Tuning an antibody against a Leptonema illini protein

The starting design was an antibody Fv, modelled with its heavy-chain and light-chain loops gathered around one loop of the target and reaching onto the strands beside it. That target was the glyoxalase/bleomycin resistance protein/dioxygenase from Leptonema illini.

Starting design: VH: DVKLQESGGGLVQPGGSLKLSCAASGFDFSKYRMSWVRQTPEKRLEWVAYISPKGSKQYYPDTVKGRFTISRDNAKNTLYLQMNSLKEDTAMYYCARVEITPPPYVALDVWGAGTTVTVSS VL: DIQMTQSPSSLSASLGGKVTITCKASQDVRKILAWYQHKPGKGPRLLIHYAKTLQPGIPSRFSGSGSGRDYSFSISNLEPEDIATYYCLQLLKGYTFGGGTKLEIK

Target: MSEKRSFSPYLFFPGNAEEAFLFYKKAFGGEFSSVMRYKDLEGQEFPPDAVEKIMHISLPISEGLELMASDSIESMGPGLVVGNNFAVSIDVQSRKEADRLFEQLSSGGKVHSAMKEEFWGSYFGMLADRFGIQWMISSK

The two are predicted to dock like this:
């Protein structure tokens, strides 16, 4: 009857996507819905630095929303450039959950704005995690 | 201007041999795995062989294993298919490039126009 | 050995209509599945990769869907240029084509 769209962040890592997604699994919970390495494509020869790396990984965060990623392999293409002009924004249901998530994601990273109540009433914080992914965490 | 052009098809008797060539241009041939695919008179597409970018590994289905040999010359940007002991092998033979990039883009993305092999007495 | 079962083997439809073709794999192909259009005298043309992603330049009236073992391909607003044979291809383990579907427009 009605058309449904989905919208999921697709992230790129310089070779450590699996490490990053284990970190996100600890923070968000759940199980990976897909883990595909380059070597899983049988009969396809890849450079030695690529065979064990992630071609595609996905982690369901909530119903209809997944984090997804690949490793950008230097020997197979242009290098990866980490930008500062985007962030993943996530709304959670409580300040307690926001604090927990913020603490876990910011571990080993950089806090841009600590969790606090903003003058307009939102509980909000900003960080870059240790893999260079920027996050905005908010709740009521 | 990525192009693949097959040649070497023709009429051959049962038990005979034929060697197909595929000239590649417009891309770095040595970075791509390559494949031969054939279309039978019944209009079925059948994978025939594929070869790694350096040519170190070759793969065949049981229907042609032992009779066909895929090879490549990266200095000449050319793919080959040596076909021996020909029997029910009448088909249009296509050369195809295998593309694999993240996010998952896995396909035979560039094909030639084909060369016809007819096995008949 | 992954087998691909494509249905139907042929179909006939009216201009402006919609058709759907299916492919069923003998095992999970993890969306590593492509759809091709093939016209006489030319090499096959890649339409869709990763089950549902259109190639650049392919009209949006072509679409794909599916996961696991079950995949579908549709053409809406049929045009005379769509007369062709269509194939699915799995590329997860080797390469296996479906048997093809010959589309005629009446």
């Amino acid at each position: 009857m009605s058309e449904k769209r989905s919208f999921s962040p697709y992230l790129f890592f310089p070779g450590n996507a699996e490490e990053a997604f284990l970190f996100y699994k600890k923070a968000f919970g759940g199980e990976f819905s897909s883990v595909m390495r380059y070597k899983d494509l049988e009969g396809q020869e890849f450079p030695p630095d690529a065979v064990e790396k992630i071609m595609h990984i996905s982690l369901p965060i909530s119903e209809g929303l997944e984090l997804m990623a690949s490793d950008s392999i230097e020997s197979m293409g242009p290098g990866l450039v980490v930008g500062n002009n985007f962030a993943v924004s996530i709304d959670v249901q409580s300040r307690k959950e926001a604090d927990r998530l913020f603490e876990q994601l910011s571990s080993g990273g950089k806090v841009h704005s600590a969790m606090k109540e903003e003058f307009w009433g939102s509980y909000f914080g900003m960080l870059a995690d240790r893999f260079g992914i920027q996050w905005m965490i908010s709740s009521k | 201007d990525v192009k693949l052009q097959e040649s070497g098809g023709g009429l051959v008797q049962p038990g005979g041999s034929l060697k197909l060539s595929c000239a590649a241009s417009g891309f770095d041939f040595s970075k791509y795995r390559m494949s031969w695919v054939r279309q039978t008179p019944e209009k079925r597409l059948e994978w025939v062989a594929y070869i790694s970018p350096k040519g170190s590994k070759q793969y065949y289905p049981d229907t042609v294993k032992g009779r066909f040999t895929i090879s490549r010359d990266n200095a000449k940007n050319t793919l080959y298919l040596q076909m021996n002991s020909l029997k029910e092998d009448t088909a249009m033979y296509y050369c195809a490039r295998v593309e694999i990039t993240p996010p998952p883009y896995v396909a035979l993305d560039v094909w030639g126009a084909g060369t016809t092999v007819t096995v008949s007495s | 050995d992954i087998q691909m079962t494509q249905s139907p083997s042929s179909l006939s439809a009216s201009l402006g209509g919609k058709v759907t073709i299916t492919c069923k794999a003998s095992q999970d192909v993890r969306k590593i599945l492509a759809w091709y259009q093939h016209k006489p005298g030319k090499g096959p043309r890649l339409l869709i990769h990763y089950a549902k992603t259109l190639q650049p330049g392919i009209p949006s009236r072509f679409s794909g869907s599916g996961s696991g073992r079950d995949y579908s391909f549709s053409i809406s607003n049929l045009e005379p240029e769509d007369i062709a044979t269509y194939y699915c291809l799995q590329l997860l383990k080797g390469y296996t084509f479906g048997g093809g579907t010959k589309l005629e427009i009446k």

All structures and outcomes here were computed, and none was confirmed by experiment. Numbering runs sequentially along each chain and follows no antibody scheme.

The target loop ran from Leu41 to Phe46. Light-chain Leu92 and Lys93 held its Glu42, heavy-chain Arg33 and light-chain Tyr95 hydrogen-bonded to its Gln44, and heavy-chain Ile100 lay against Leu41, Gln44 and Phe46. Prolines in the heavy-chain CDR3 met the target's strands. This design was the first reference, the running best on which each round was built and against which it was judged.

In round 1, light-chain R30L was predicted to bind far worse. The arginine, in CDR1, had formed a salt bridge with target Asp40, hydrogen-bonded to the backbone of Val35 and rested on Met36. With leucine, the antibody could no longer be placed reliably. Leucine offers neither charge nor a side-chain hydrogen bond, which probably explained the loss.

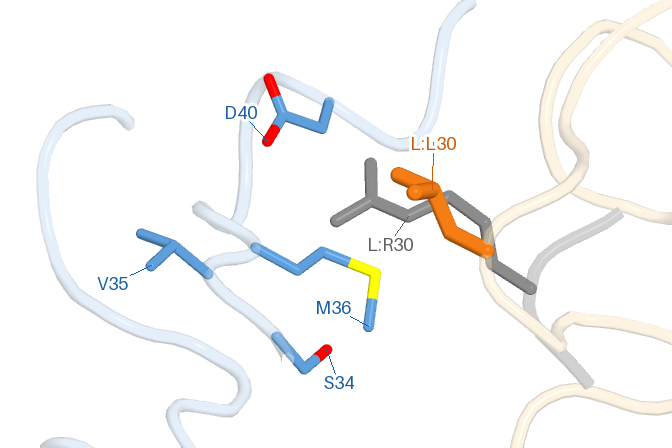
Light-chain R30L is shown near target Val35, Met36 and Asp40, with the old side chain gray, the new one orange and target residues blue. Only one of the repeated predictions is pictured each time, with dashes for its possible hydrogen bonds; the discussion ignores those that don't recur across predictions.

Round 2 tried light-chain L92H, which scored far below the reference. This CDR3 leucine had made a backbone-to-backbone hydrogen bond with target Glu42, and the histidine variant had no dependable binding geometry. Histidine has the same backbone groups, so that bond alone did not explain the result.

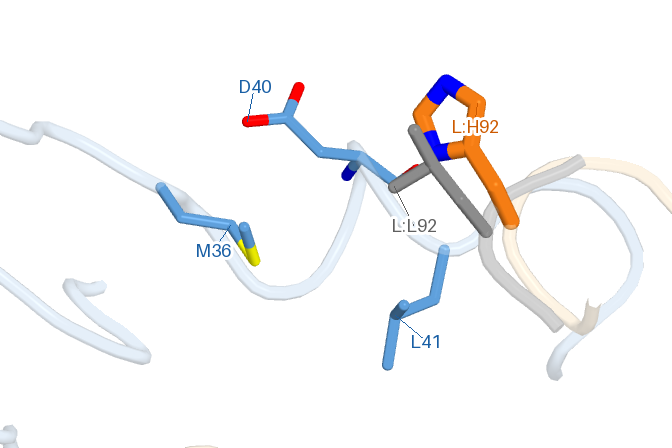
Light-chain L92H is shown with target Met36, Asp40 and Leu41.

Heavy-chain S56N, in round 3, left predicted binding about the same. The CDR2 serine had only grazed target Glu45, and asparagine made no lasting contact, so little seemed to depend on this side chain. Serine stayed.

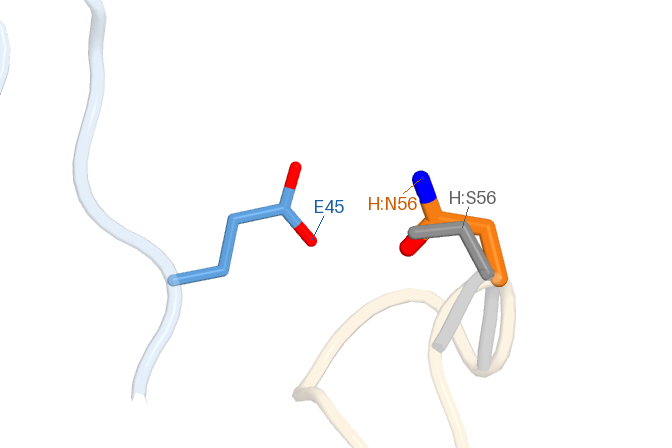
Heavy-chain S56N is shown near target Glu45, with the old binder overlaid on the new pose.

With light-chain L92G in round 4, predicted binding was far weaker. Where leucine had bonded to the backbone of target Glu42, glycine left the whole placement uncertain. Since both a polar ring and removal of the side chain had been costly, leucine's shape and hydrophobic bulk may have held this loop in position.

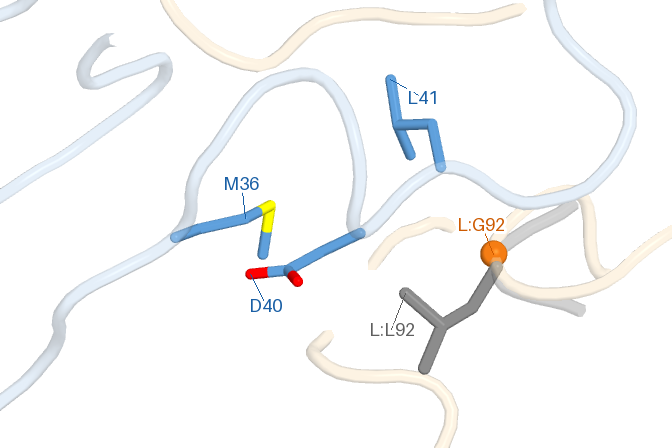
Light-chain L92G appears beside target Met36, Asp40 and Leu41.

Round 5 combined heavy-chain Y50F + light-chain G94L, and the pair was predicted to bind better. The tyrosine, in heavy-chain CDR2, had brushed target Gly43 and Gln44, while phenylalanine had no regular partner. In light-chain CDR3, glycine's faint contact with target Glu42 became a backbone-to-backbone hydrogen bond. Leucine, being less flexible, may have steadied the backbone for that bond, but neither substitution was tested alone. Both entered the new reference.

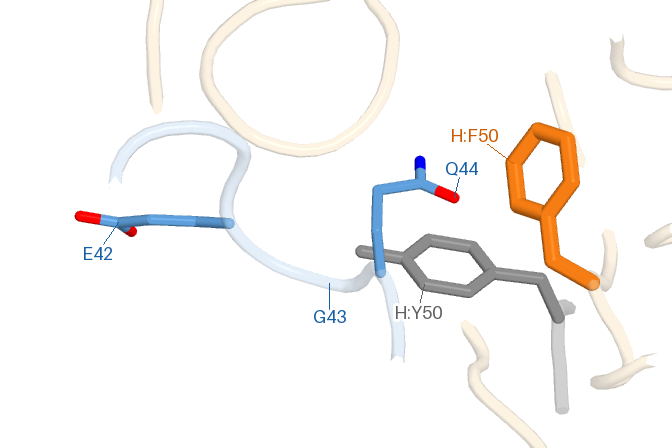
Heavy-chain Y50F is shown with target Glu42, Gly43 and Gln44.

Round 6 repeated light-chain R30L on this reference, and it scored far below it. Without arginine's hold on target Val35, Met36 and Asp40, no trustworthy arrangement emerged. The added bond to Glu42 apparently could not stand in for that anchor.

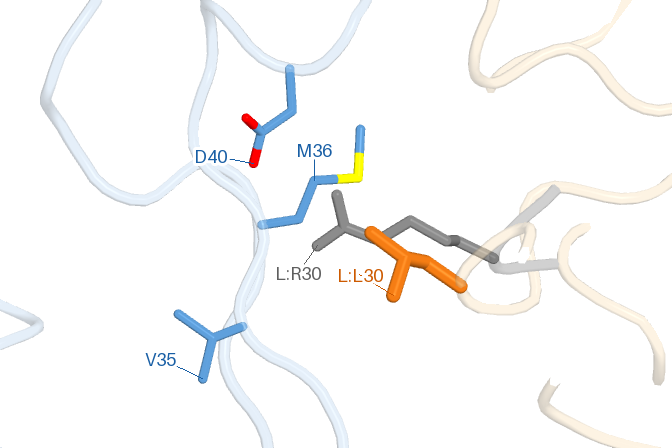
Light-chain R30L appears beside target Val35, Met36 and Asp40.

In round 7, heavy-chain Y59H made predicted binding stronger. The CDR2 tyrosine had simply leaned on target Gly43. Histidine kept that contact, hydrogen-bonded to the Gly43 backbone, and both touched and hydrogen-bonded to Glu45. Its compact ring, with nitrogens able to donate or accept, seemed well suited to this polar stretch. Nearby, heavy-chain Phe50 and light-chain Leu94 and Tyr95 settled against the loop, although heavy-chain Arg33 lost its bond to the Glu45 backbone. The histidine was carried forward.

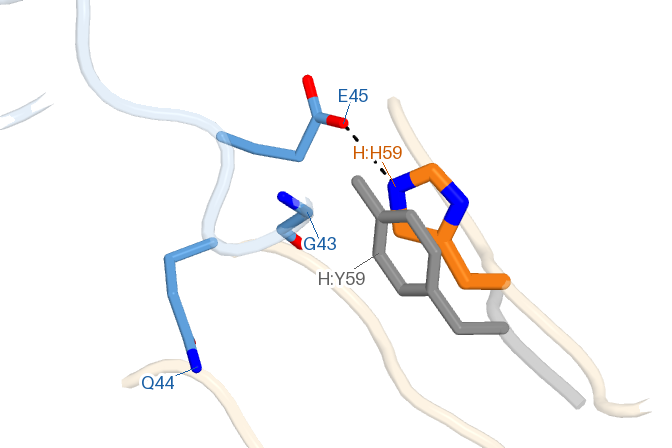
Heavy-chain Y59H is shown with target Gly43, Gln44 and Glu45.

Round 8, heavy-chain H59K + light-chain L94N, was predicted to bind worse. Lysine exchanged histidine's contacts with target Gly43 and Glu45 for a hydrogen bond to the Glu42 backbone, forming no salt bridge despite its charge. Asparagine lost leucine's backbone bond to Glu42 and scarcely reached Gly43. Either loss could have been responsible, and neither substitution was kept.

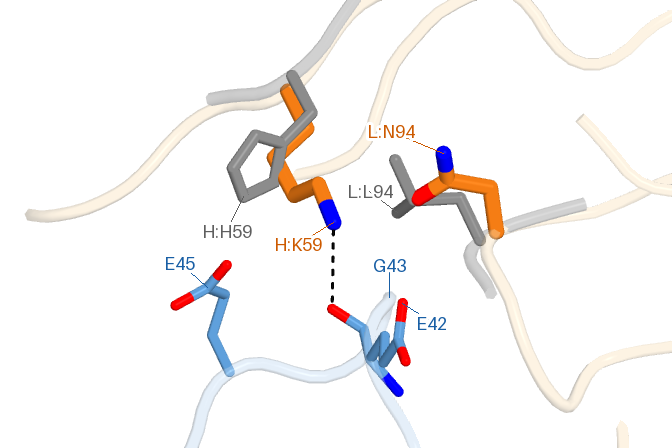
Heavy-chain H59K + light-chain L94N are shown with target Glu42, Gly43 and Glu45.

Heavy-chain R33E came in round 9 and scored far below the reference. By then this CDR1 arginine lay across target Gln44 and Phe46 and bonded to the Gln44 backbone. Glutamate only skimmed Gln44 and Glu45, and heavy-chain Phe50 and His59 both let go of Glu45, though heavy-chain Ser56 gained a bond to it. A shorter, negative side chain was probably a poor match for an already acidic loop.

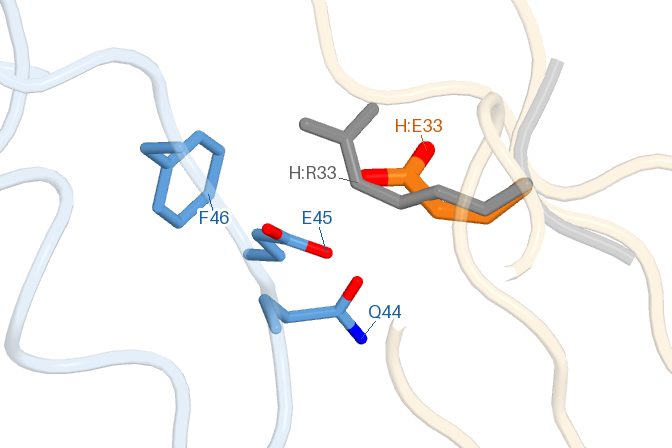
Heavy-chain R33E appears beside target Gln44, Glu45 and Phe46.

Round 10 tried heavy-chain P103G, which scored above the reference. The CDR3 proline had rested against target Tyr10, whereas glycine hydrogen-bonded to it through the backbone. Heavy-chain Pro104 also gained contact with target Met55, while heavy-chain Pro102 left Ser70 and light-chain Tyr95 lay less closely against Gln44. Removing the rigid ring may have let CDR3 fit the strands more snugly. This design became the reference.

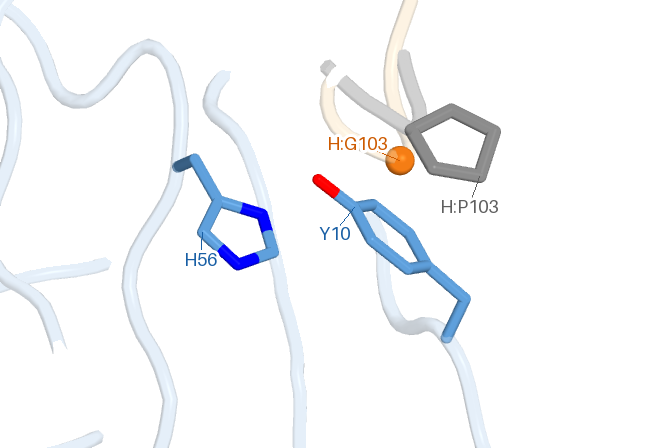
Heavy-chain P103G is shown with target Tyr10 and His56.

After light-chain Y50I in round 11, predicted binding was weaker. The CDR2 tyrosine had made only glancing contact with target Ser34 and His56, and isoleucine made none consistently. Such light contacts did not clearly account for the drop.

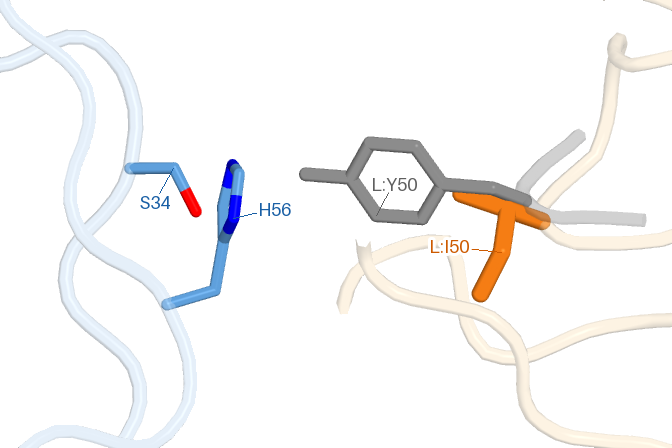
Light-chain Y50I appears beside target Ser34 and His56.

In round 12, heavy-chain S52D was predicted to bind worse. This CDR2 serine had sat just within reach of target Glu45, and aspartate kept no stable contact, perhaps because the like charges repelled. Heavy-chain Arg33 also shifted, giving up its Gln44 backbone bond and its seat on Gln44 and Phe46 for bonds to the Gln44 side chain and the Glu45 backbone.

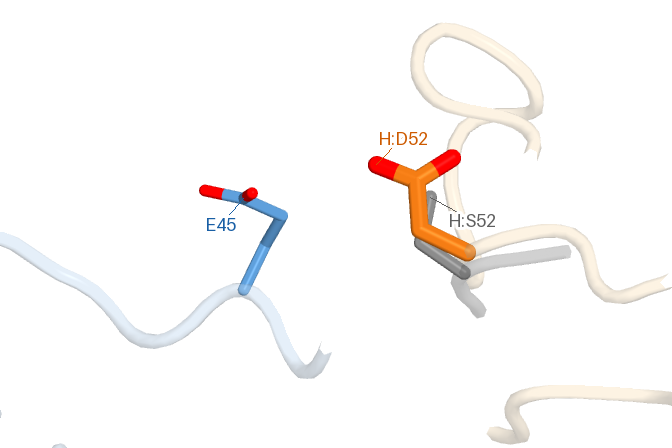
Heavy-chain S52D is shown near target Glu45.

Round 13 brought heavy-chain I100L, and it scored below the reference. Leucine preserved the CDR3 isoleucine's contacts with target Gln44 and Phe46 but missed Leu41. These side chains are equal in size and similarly hydrophobic, so the position of the branch probably mattered.

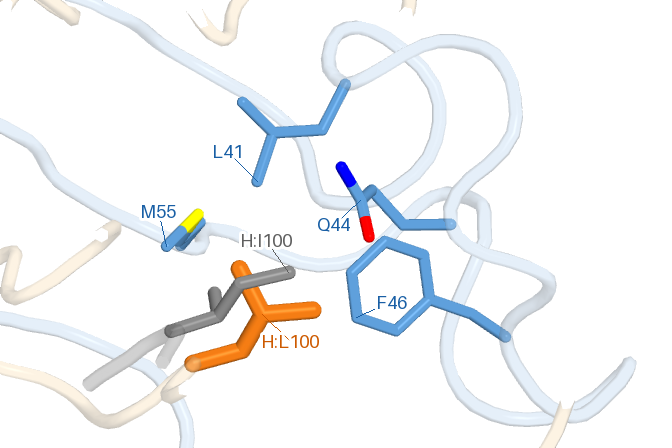
Heavy-chain I100L is shown with target Leu41, Gln44, Phe46 and Met55.

Heavy-chain V98L + light-chain Y95R, in round 14, scored about level with the reference. At the base of heavy-chain CDR3, leucine was as marginal to target Gln44 as valine had been. In light-chain CDR3, arginine retained tyrosine's hydrogen bond to Gln44 and added another to the Gly43 backbone. Further bonds appeared nearby, but heavy-chain Ile100 slipped off Leu41, and heavy-chain His59 and light-chain Leu94 off Gly43. Gains and losses seemed to cancel, and the reference stood.

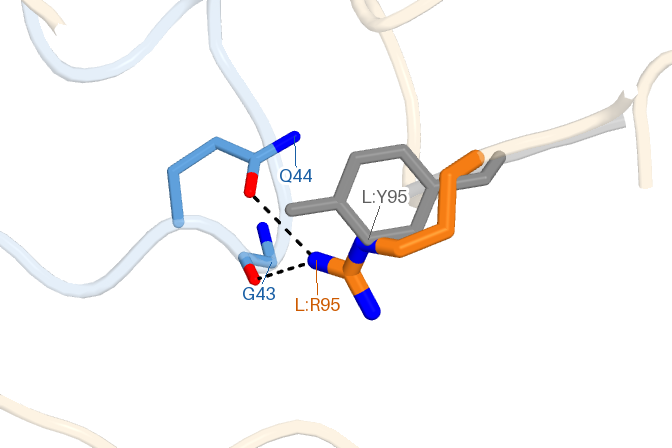
Light-chain Y95R appears beside target Gly43 and Gln44.

Round 15 paired heavy-chain K57R + G103Q, and predicted binding was far weaker. In CDR2, arginine lay against target Glu45 as lysine had, and added a salt bridge. Glutamine kept glycine's backbone bond to target Tyr10, but heavy-chain Pro104 lost Met55. A side chain at heavy-chain position 103 may have hindered the fit that glycine allowed. Still, these modest changes did not explain so large a fall, and neither substitution could be singled out.

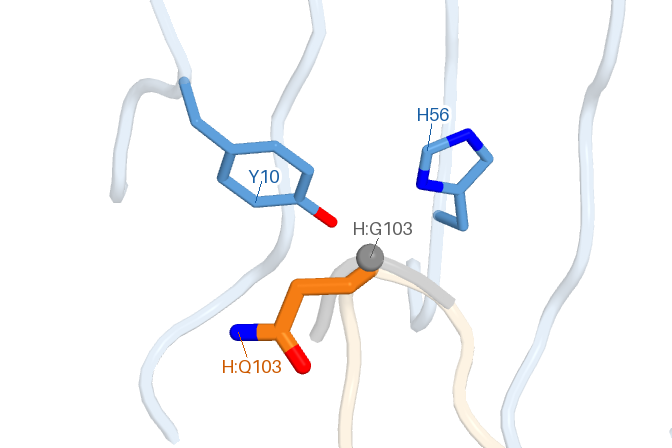
Heavy-chain G103Q is shown with target Tyr10 and His56.

In round 16, heavy-chain P102Y + light-chain L94V was predicted to bind worse. The proline had nestled against target Tyr10 and Phe12, while tyrosine met only Phe12. Valine stayed against Gly43 but lacked leucine's backbone bond to Glu42, and heavy-chain Arg33 and Phe50 lost contacts with Gln44 and Glu45, respectively. The cost could have come from either CDR3.

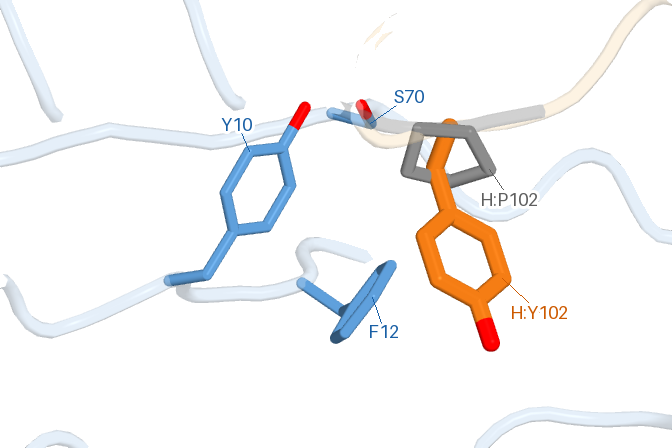
Heavy-chain P102Y appears beside target Tyr10, Phe12 and Ser70.

Round 17 tested heavy-chain V98L alone, and it scored below the reference. Both valine and leucine hardly reached target Gln44, but heavy-chain Arg33 shifted as in round 12 and no longer lay across Gln44 and Phe46. The extra bulk may therefore have acted indirectly. The result also suggested that light-chain Y95R had offset this cost in round 14, although it was never tried alone.

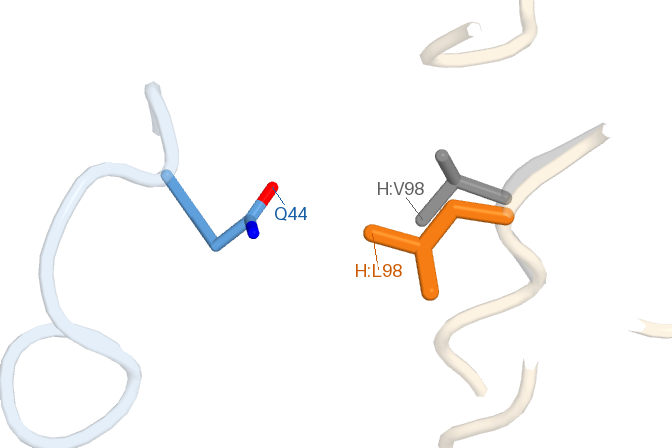
Heavy-chain V98L is shown near target Gln44.

The best design overall was the reference from round 10, carrying heavy-chain Y50F + Y59H + P103G and light-chain G94L. It was predicted to bind far better than the starting design, and its interface was modelled with confidence.

Final design: VH: DVKLQESGGGLVQPGGSLKLSCAASGFDFSKYRMSWVRQTPEKRLEWVAFISPKGSKQHYPDTVKGRFTISRDNAKNTLYLQMNSLKEDTAMYYCARVEITPGPYVALDVWGAGTTVTVSS VL: DIQMTQSPSSLSASLGGKVTITCKASQDVRKILAWYQHKPGKGPRLLIHYAKTLQPGIPSRFSGSGSGRDYSFSISNLEPEDIATYYCLQLLKLYTFGGGTKLEIK

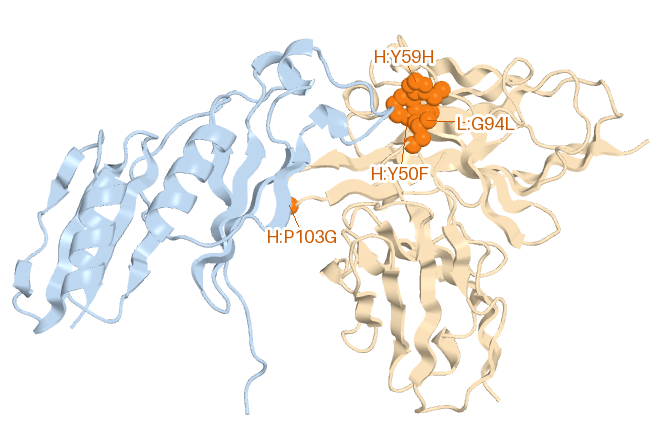
The whole final complex is shown with the target pale blue, the binder pale orange and the side chains that differ from the start as orange spheres.

What the predictions favored was a close grip on the target loop from Leu41 to Phe46, anchored by arginines. Light-chain Arg30 paired with target Asp40, and heavy-chain Arg33 lay across Gln44 and Phe46. Leucines at light-chain positions 92 and 94 presented their backbones to target Glu42, while Lys93 between them met its charge and light-chain Tyr95 bonded to Gln44. On the heavy chain, the preferred residues were a hydrogen-bonding histidine at 59 for target Gly43 and Glu45, a beta-branched isoleucine at 100 spanning Leu41 and Phe46, and a glycine at 103, between prolines, to fit against Tyr10 and its neighboring strands.

The predictions most strongly disfavored removing or reversing the charge of those arginines, and exchanging light-chain Leu92 for a polar or tiny residue. They also argued against adding acidic groups near target Glu45, enlarging heavy-chain Val98 and giving up the aromatic ring of light-chain Tyr50. Extra hydrogen bonds or salt bridges were not enough on their own to improve predicted binding, which seemed to depend as much on preserving the close fit around them.